# Mutating a nanobody against a Halioglobus peptidase-domain protein

An arginine on a helix near the N terminus is the most distinctive residue of this site, which also takes in strands and loops. The target is a peptidase S24/S26A/S26B/S26C domain-containing protein from Halioglobus, and the binder is a nanobody (VHH). All structures and effects on binding here are computed predictions, not laboratory measurements.

Target sequence: MTSRAHIAEVLREGEALKLTVNGECMMPTLGPGSCITAQKANKYLPGDVLVFTTSHDSMLVHRLLGTLPGERLLCKADREPRPDALLPITRVVGRVIEIEGQPLRTQATKRLTCCLAFAWHLTRLATAKLVPRKTV

Starting nanobody: QVQLQESGGGLVQPGGSLRLSCAASGSISSFSDLGWYRQAPGKQRELVAAIIFKNMLYYADSVKGRFTISRDNAKNTVYLQMNSLKPEDTAVYYCTAYRESTKEEYWGQGTQVTVSS

Predicted starting complex, target first:
């Protein structure tokens, strides 16, 4: 038994995963020590908080701004001004559905803000070189 | 080849605290997962706490709020701070590390923690 396979088994609670966040980049929504529950979904919407893996074998929890053709996602940490590099949907573990045992309810105004941010960042991509930023 | 060695175990009264250390013979910054397991006599080994995917934390329900896992990459050491200890925490505690790039798993020899009056 590898420790990673066993860890994955222990983290799973039915179809969801429980994790503890260790960072401040999603404050005030998530702080260090926050226990979150993530669940894979058929579709992700602007404003969803996603858990995903990086090409450097780490895991991030950032907010979805929007989806591009080819099932690529543009995400951003709430506290960072710049979005992440484009994320293939295959790296998404799930969306955060609970924080500290309480359902995460993303307000419509936040989802609208994410849509506007997505549109703004698309404008910058269109006026700059088409060089997507890779995730860390 | 990396070697892991635990220390800091011992006898402590209920309600007391201990800090376990796990010294690695090489760099721990490349490990994807670092963790602590425990095994009580006659019981199966269980995962107590882990740092997974380099930066996410796991704690077993039985230790949440009482135990804290951490690491110091400069000292190549993983820690388990154990507070508010209970007799049911009595076990041999094992340090483990996993490197995704090589698919290699490492285990320490274990350190005994006994919580008894």

Numbering is sequential along each chain and follows no antibody scheme. Each mutant is made from, and compared with, the reference: the best nanobody so far.

## Mutant 1: I52→F

If I52→F is made in CDR2, does binding suffer?

Result: Yes, it is predicted to suffer. A branched aliphatic side chain becomes a larger aromatic one. Neither the start nor this mutant docks reliably in the model, so contacts cannot explain the loss. The start remains the reference.

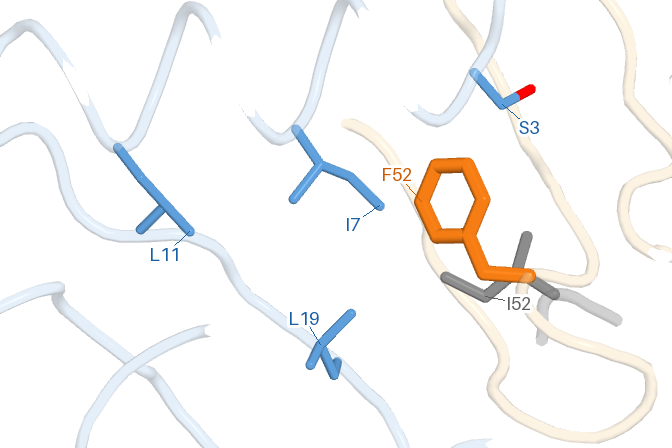
I52→F, with the old side chain gray, the new one orange, and target S3, I7, L11 and L19 blue. These views use one predicted model apiece and draw its polar contacts as dashes; the text counts only contacts that most of the models share.

## Mutant 2: A50→G, L57→E, Y58→L

Is the mutant with A50→G, L57→E and Y58→L worth synthesizing for tighter binding?

Result: No, it is expected to bind worse. CDR2 loses a methyl group and an aromatic ring and gains a negative charge. Its placement on the target is uncertain, and all three mutations are dropped.

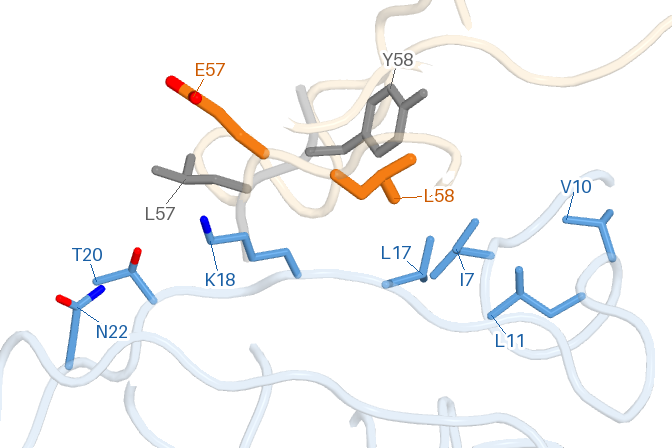
Y58→L and L57→E, with target V10, L11, T20 and N22.

## Mutant 3: A50→T, F53→L, L57→F

Which tag fits A50→T with F53→L and L57→F: better, worse or tie?

Result: Worse, by prediction. Within CDR2, an aromatic ring in effect moves from position 53 to 57, and position 50 gains a hydroxyl. No dependable pose shows which change matters, and the reference stays.

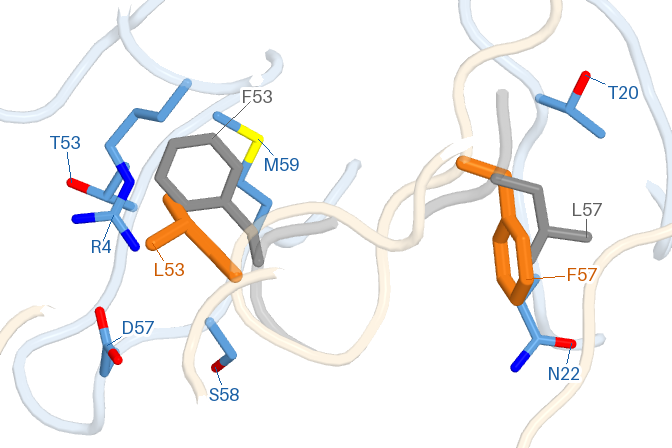
F53→L and L57→F, with target R4, T20, N22 and M59.

## Mutant 4: L57→D, Y98→Q, E100→L

How do L57→D, Y98→Q and E100→L change binding?

Result: They erode predicted binding. CDR2 gains an acid, while CDR3 loses an acid and a ring. The interface is unresolved, and the set is discarded.

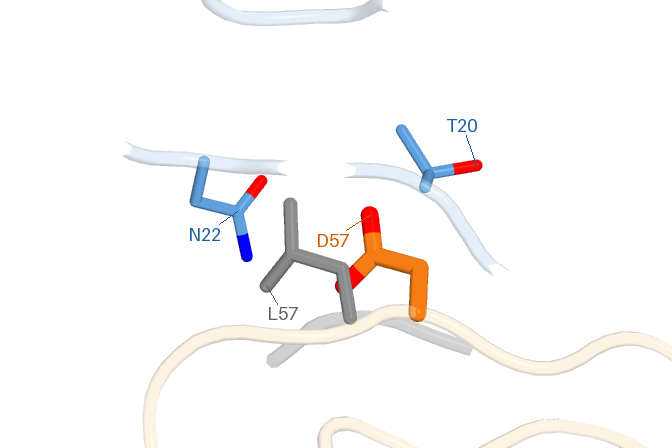
L57→D, with target T20 and N22.

## Mutant 5: D33→K, L57→S, Y58→W

Before D33→K, L57→S and Y58→W go on the order sheet, do they hurt binding?

Result: Yes, modelled binding suffers. A CDR1 charge flips from negative to positive, and CDR2 gets a small polar residue beside a larger ring. With no trustworthy complex, the cause stays open. None is kept.

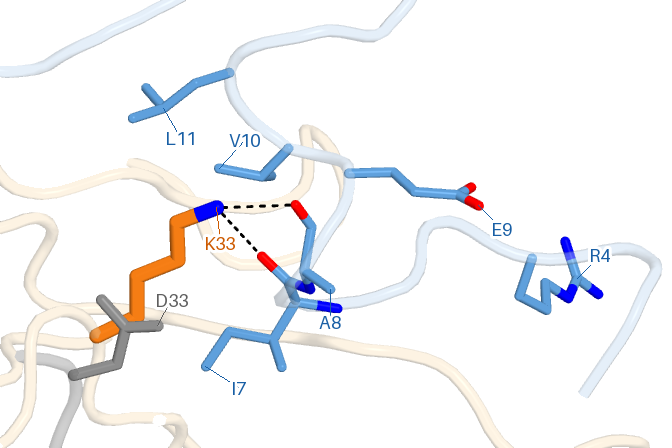
D33→K, with target R4, I7, V10 and L11.

## Mutant 6: I52→Q

What about I52→Q: worth it?

Result: Probably not; binding is predicted to fall. Polar glutamine, like bulky phenylalanine, does worse than isoleucine. This CDR2 position may prefer a compact hydrophobic side chain, though there is no reliable pose to check. I52 stays.

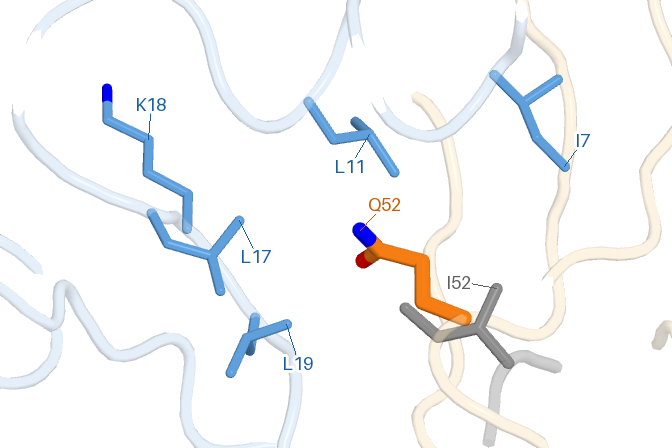
I52→Q, with target I7, L11, L17 and L19.

## Mutant 7: F53→I

Would binding suffer with F53→I?

Result: Yes, according to the prediction. This CDR2 residue remains hydrophobic but trades its flat ring for a branch next to the backbone. The docking is too doubtful to supply a reason, and the reference is unchanged.

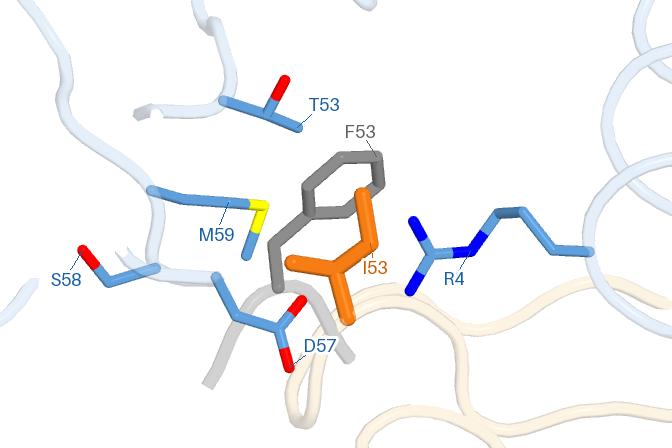
F53→I, with target R4, T53, D57, S58 and M59.

## Mutant 8: Y58→F, Y98→N

If tighter binding is the goal, is Y58→F with Y98→N worth making?

Result: No, the model suggests weaker binding. A CDR2 tyrosine loses its hydroxyl, and a CDR3 tyrosine shrinks to an amide. Neither can be assigned contacts with confidence, and both mutations are set aside.

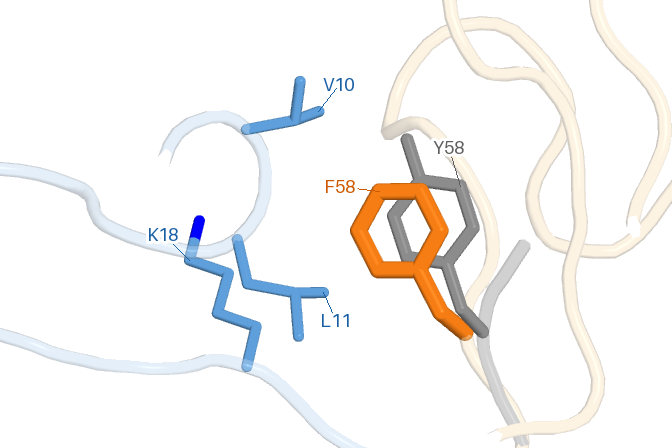
Y58→F, with target V10, L11 and K18.

## Mutant 9: D33→S, T96→A, E105→L

Better, worse or tie for D33→S, T96→A and E105→L?

Result: Worse, as computed. CDR1 and CDR3 each lose an acid, and the base of CDR3 loses a hydroxyl. The mutant finds no convincing position on the target, so the start is still the reference.

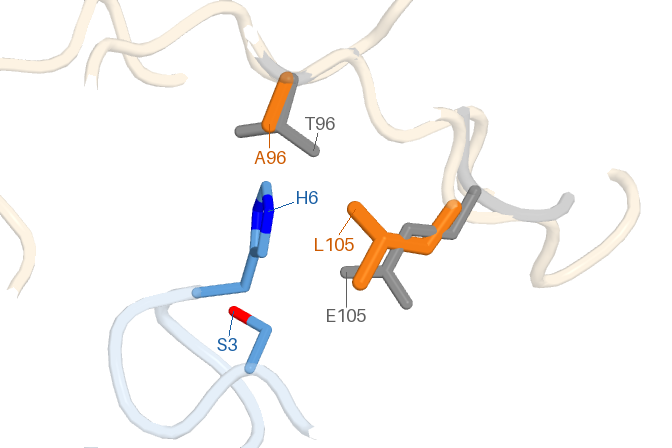
E105→L and T96→A, with target S3 and H6 and the old binder laid onto the new pose.

## Mutant 10: F53→M, M56→D, E100→N

Briefly, what do F53→M, M56→D and E100→N do to binding?

Result: They weaken it in the model. CDR2 exchanges a ring for a flexible chain and a hydrophobic residue for an acid, while CDR3 loses a charge. No firm pose explains the loss, and nothing carries forward.

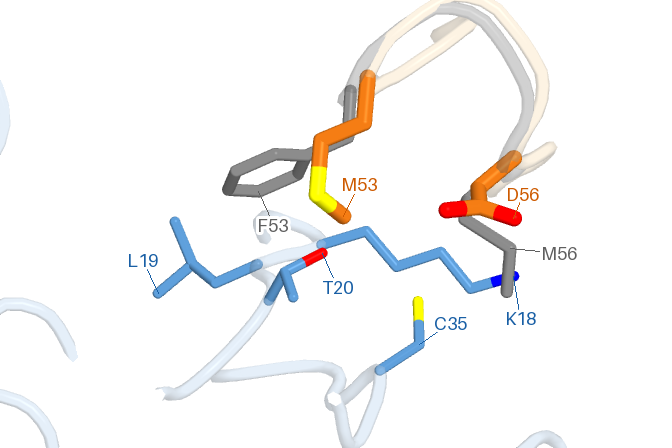
F53→M and M56→D, with target K18, L19, T20 and C35 and the old binder laid onto the new pose.

## Mutant 11: Y59→D, E105→D

A check before ordering: do Y59→D and E105→D hurt binding?

Result: No, they are predicted to help, and the nanobody now has a defined pose. In CDR3, D105 rests against target T2 and S3 and hydrogen-bonds to both the backbone and side chain of S3. A short carboxylate suits the start of a helix, where backbone NH groups are often free.

D59 in CDR2 has no consistent target contact. That makes D105 the likelier contributor, but neither mutation is tested alone. This mutant becomes the reference.

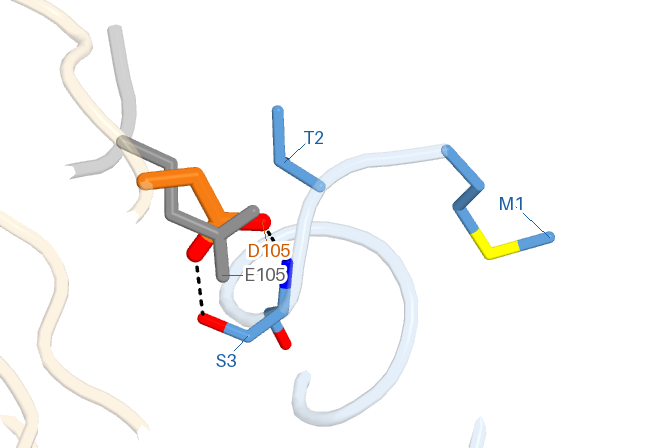
E105→D, with target M1, T2 and S3.

## Mutant 12: D33→S, L34→V, M56→F

Are D33→S, L34→V and M56→F worth a try together?

Result: Probably not; predicted binding falls sharply, and the pose becomes uncertain again. In the reference, CDR1 residue D33 forms a salt bridge with target R4 and touches target I7. Binder L34 has no lasting target contact, and M56 in CDR2 lies against target L19, V21 and M59.

Losing the salt bridge is a plausible cause, although the three effects cannot be separated. The reference stands.

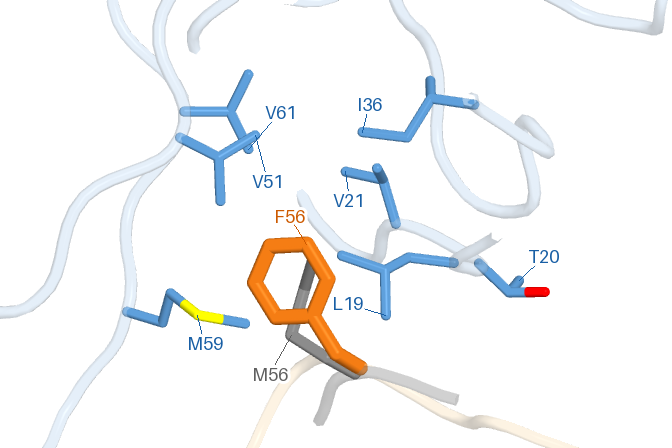
M56→F, with target L19, V21, M59 and V61.

## Mutant 13: S32→G, Y58→F

If S32→G and Y58→F are made, does binding suffer?

Result: Yes, it is expected to. In CDR1, S32 hydrogen-bonds to target D57, whereas glycine only grazes target R4 and D57. In CDR2, F58 keeps the tyrosine's contacts with target V10 and L17. The missing serine hydroxyl is thus the likelier cause. Neither mutation is retained.

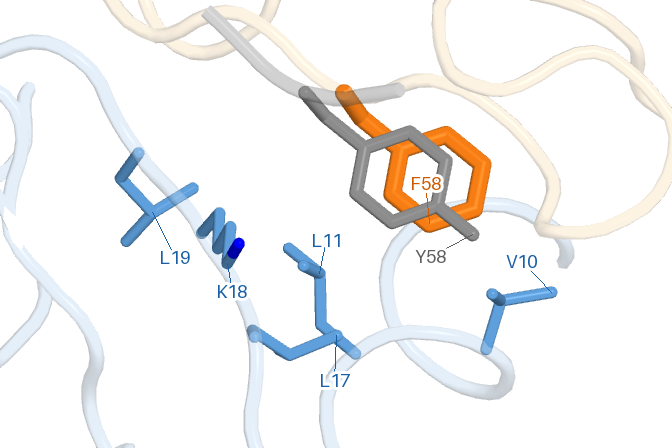
Y58→F, with target V10, L11 and L17.

## Mutant 14: T96→H

Is T96→H worth synthesizing for a tighter binder?

Result: No, it is predicted to bind worse. T96, at the base of CDR3, only brushes target S3. Histidine reaches target T2, but framework residue Y37 loses its hydrogen bond and packing with target H6, and binder I52 loses contact with target L11. The larger ring may nudge the target helix out of place. T96 stays.

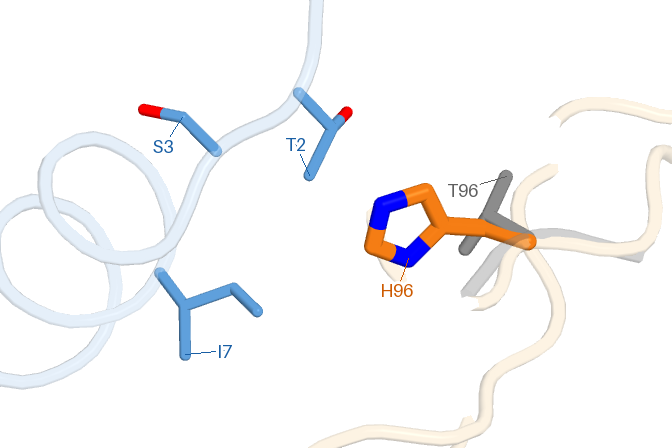
T96→H, with target T2, S3 and I7.

## Mutant 15: K54→P, N55→H, L57→M

How should the CDR2 trio K54→P, N55→H and L57→M be tagged: better, worse or tie?

Result: A tie; predicted binding is about the same. Binder K54 skims target D57, while proline sits against target S58 and L60. Binder N55 hardly meets target T20 and N22, while histidine contacts target N22 and G23 and forms a backbone hydrogen bond with N22. Binder M57 keeps leucine's backbone bond to target T20 but loses the packing there.

The pose also shifts. Binder Y37 leaves target H6 for the backbone of M1 and S3, and binder D33 loses target I7 but gains a bond to the R4 backbone. Gains and losses seem to cancel, and the reference is kept.

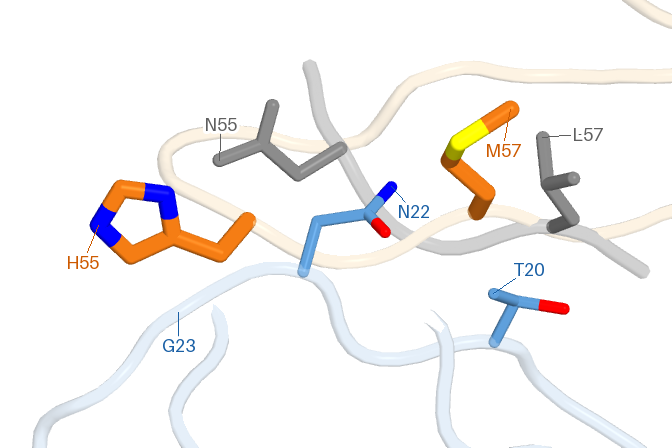
N55→H and L57→M, with target T20, N22 and G23.

## Mutant 16: F53→G, M56→F, E100→D

In short, how do F53→G, M56→F and E100→D change binding?

Result: They greatly boost predicted binding. In CDR2, F53 lies against target R4, T53, D57, S58 and M59. Glycine gives up that packing for a backbone-to-backbone hydrogen bond with target M59, perhaps because the loop can approach more closely. Binder F56 keeps methionine's contacts with target L19, V21 and M59 and adds T20, L60 and V61. A broad ring suits this largely hydrophobic strand surface.

In CDR3, E100 forms a salt bridge with target R4 but sits close to the like charge of target D57. D100 instead makes a backbone hydrogen bond with that aspartate, possibly easing repulsion.

Elsewhere, binder S32 moves its hydrogen bond to target R4 while resting on D57, and framework L47 meets target I7. Binder D33 and L57 lose their packing on target I7 and T20, respectively. No single mutation can take the credit, and all three enter the reference.

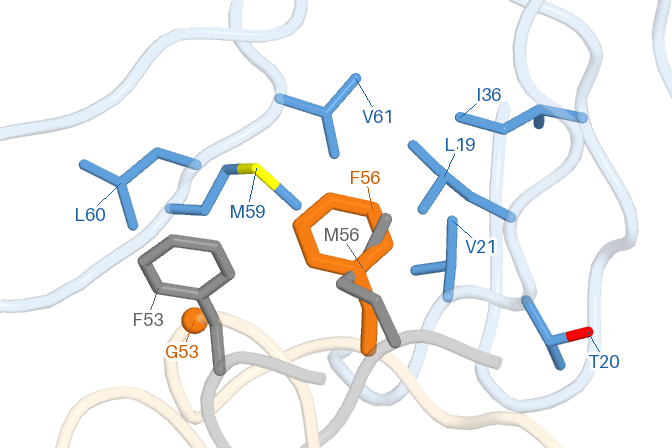
M56→F and F53→G, with target L19, V21, M59, L60 and V61.

## Mutant 17: Y58→T, D100→E

Before Y58→T and D100→E are ordered, do they harm binding?

Result: Yes, computed binding suffers badly. In CDR2, Y58 covers target V10 and L11, whereas threonine instead hydrogen-bonds to the backbone of target K18. In CDR3, E100 regains the salt bridge with target R4 and keeps the backbone bond with target D57.

Binder I52 gains contact with target M59, but binder S32 and Y37 lose their hydrogen bonds to target R4 and H6, and binder L47 leaves target I7. The new contacts apparently cannot replace the lost hold on the helix. Both mutations are dropped.

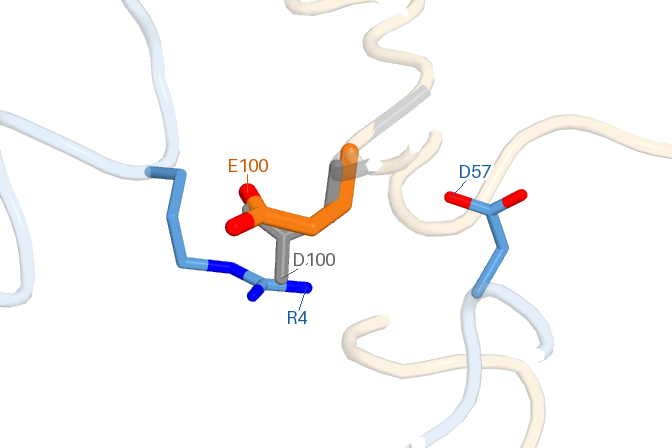
D100→E, with target R4 and D57.

## Mutant 18: F31→L

How about F31→L in CDR1: worth it?

Result: Probably, yes. A gain in binding is predicted. Both side chains only graze target D57, so their own contacts do not explain it. Next door, binder S32 trades its hydrogen bond to target R4 for bonds to the backbone and side chain of target D57, and binder D33 again touches target I7. The smaller leucine may let CDR1 settle more favorably. The mutation is kept.

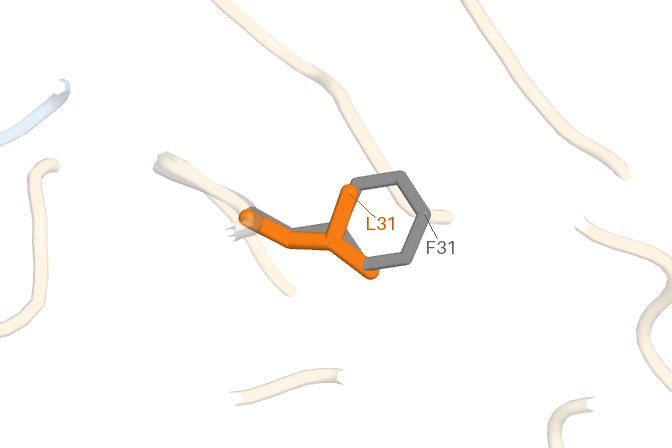
F31→L, with no target residue close enough to be drawn.

## The resulting design

Mutant 18 is the best overall, carrying F31→L, F53→G, M56→F, Y59→D, E100→D and E105→D. It is predicted to bind far better than the start, through a confidently modelled interface.

Final nanobody: QVQLQESGGGLVQPGGSLRLSCAASGSISSLSDLGWYRQAPGKQRELVAAIIGKNFLYDADSVKGRFTISRDNAKNTVYLQMNSLKPEDTAVYYCTAYRDSTKEDYWGQGTQVTVSS

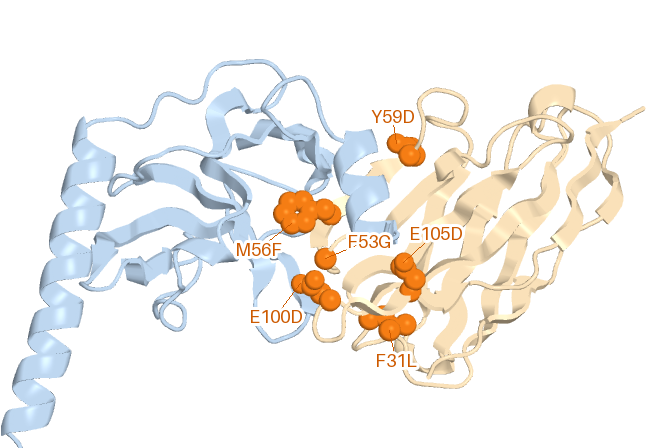
The whole final complex, with the target pale blue, the binder pale orange and side chains that differ from the start as orange spheres.

## What this target wants from a binder

Along the target helix, the predictions favor short acids near its start and hydrophobic side chains farther on. Binder D105 hydrogen-bonds to target S3, D33 pairs with target R4, Y98 lies against target T2 and R4, and Y37 bonds to target H6. Binder L47, I52 and Y58 together cover target I7, V10 and L11.

On the strands and adjoining loops, they favor close backbone contact around an aromatic anchor. Binder G53, N55 and L57 pair with the backbone of target M59, N22 and T20, respectively, while F56 spans the hydrophobic surface. Around target D57, they favor small hydrogen-bonding residues, namely binder S32, D100 and S101, with leucine rather than phenylalanine at binder position 31.

The predictions argue against histidine at binder position 96 and, in the starting design, against phenylalanine or glutamine at 52 and isoleucine at 53. Removing the binder's S32 hydroxyl, D33 charge or Y58 ring also looks unfavorable, although each is tested only alongside other mutations.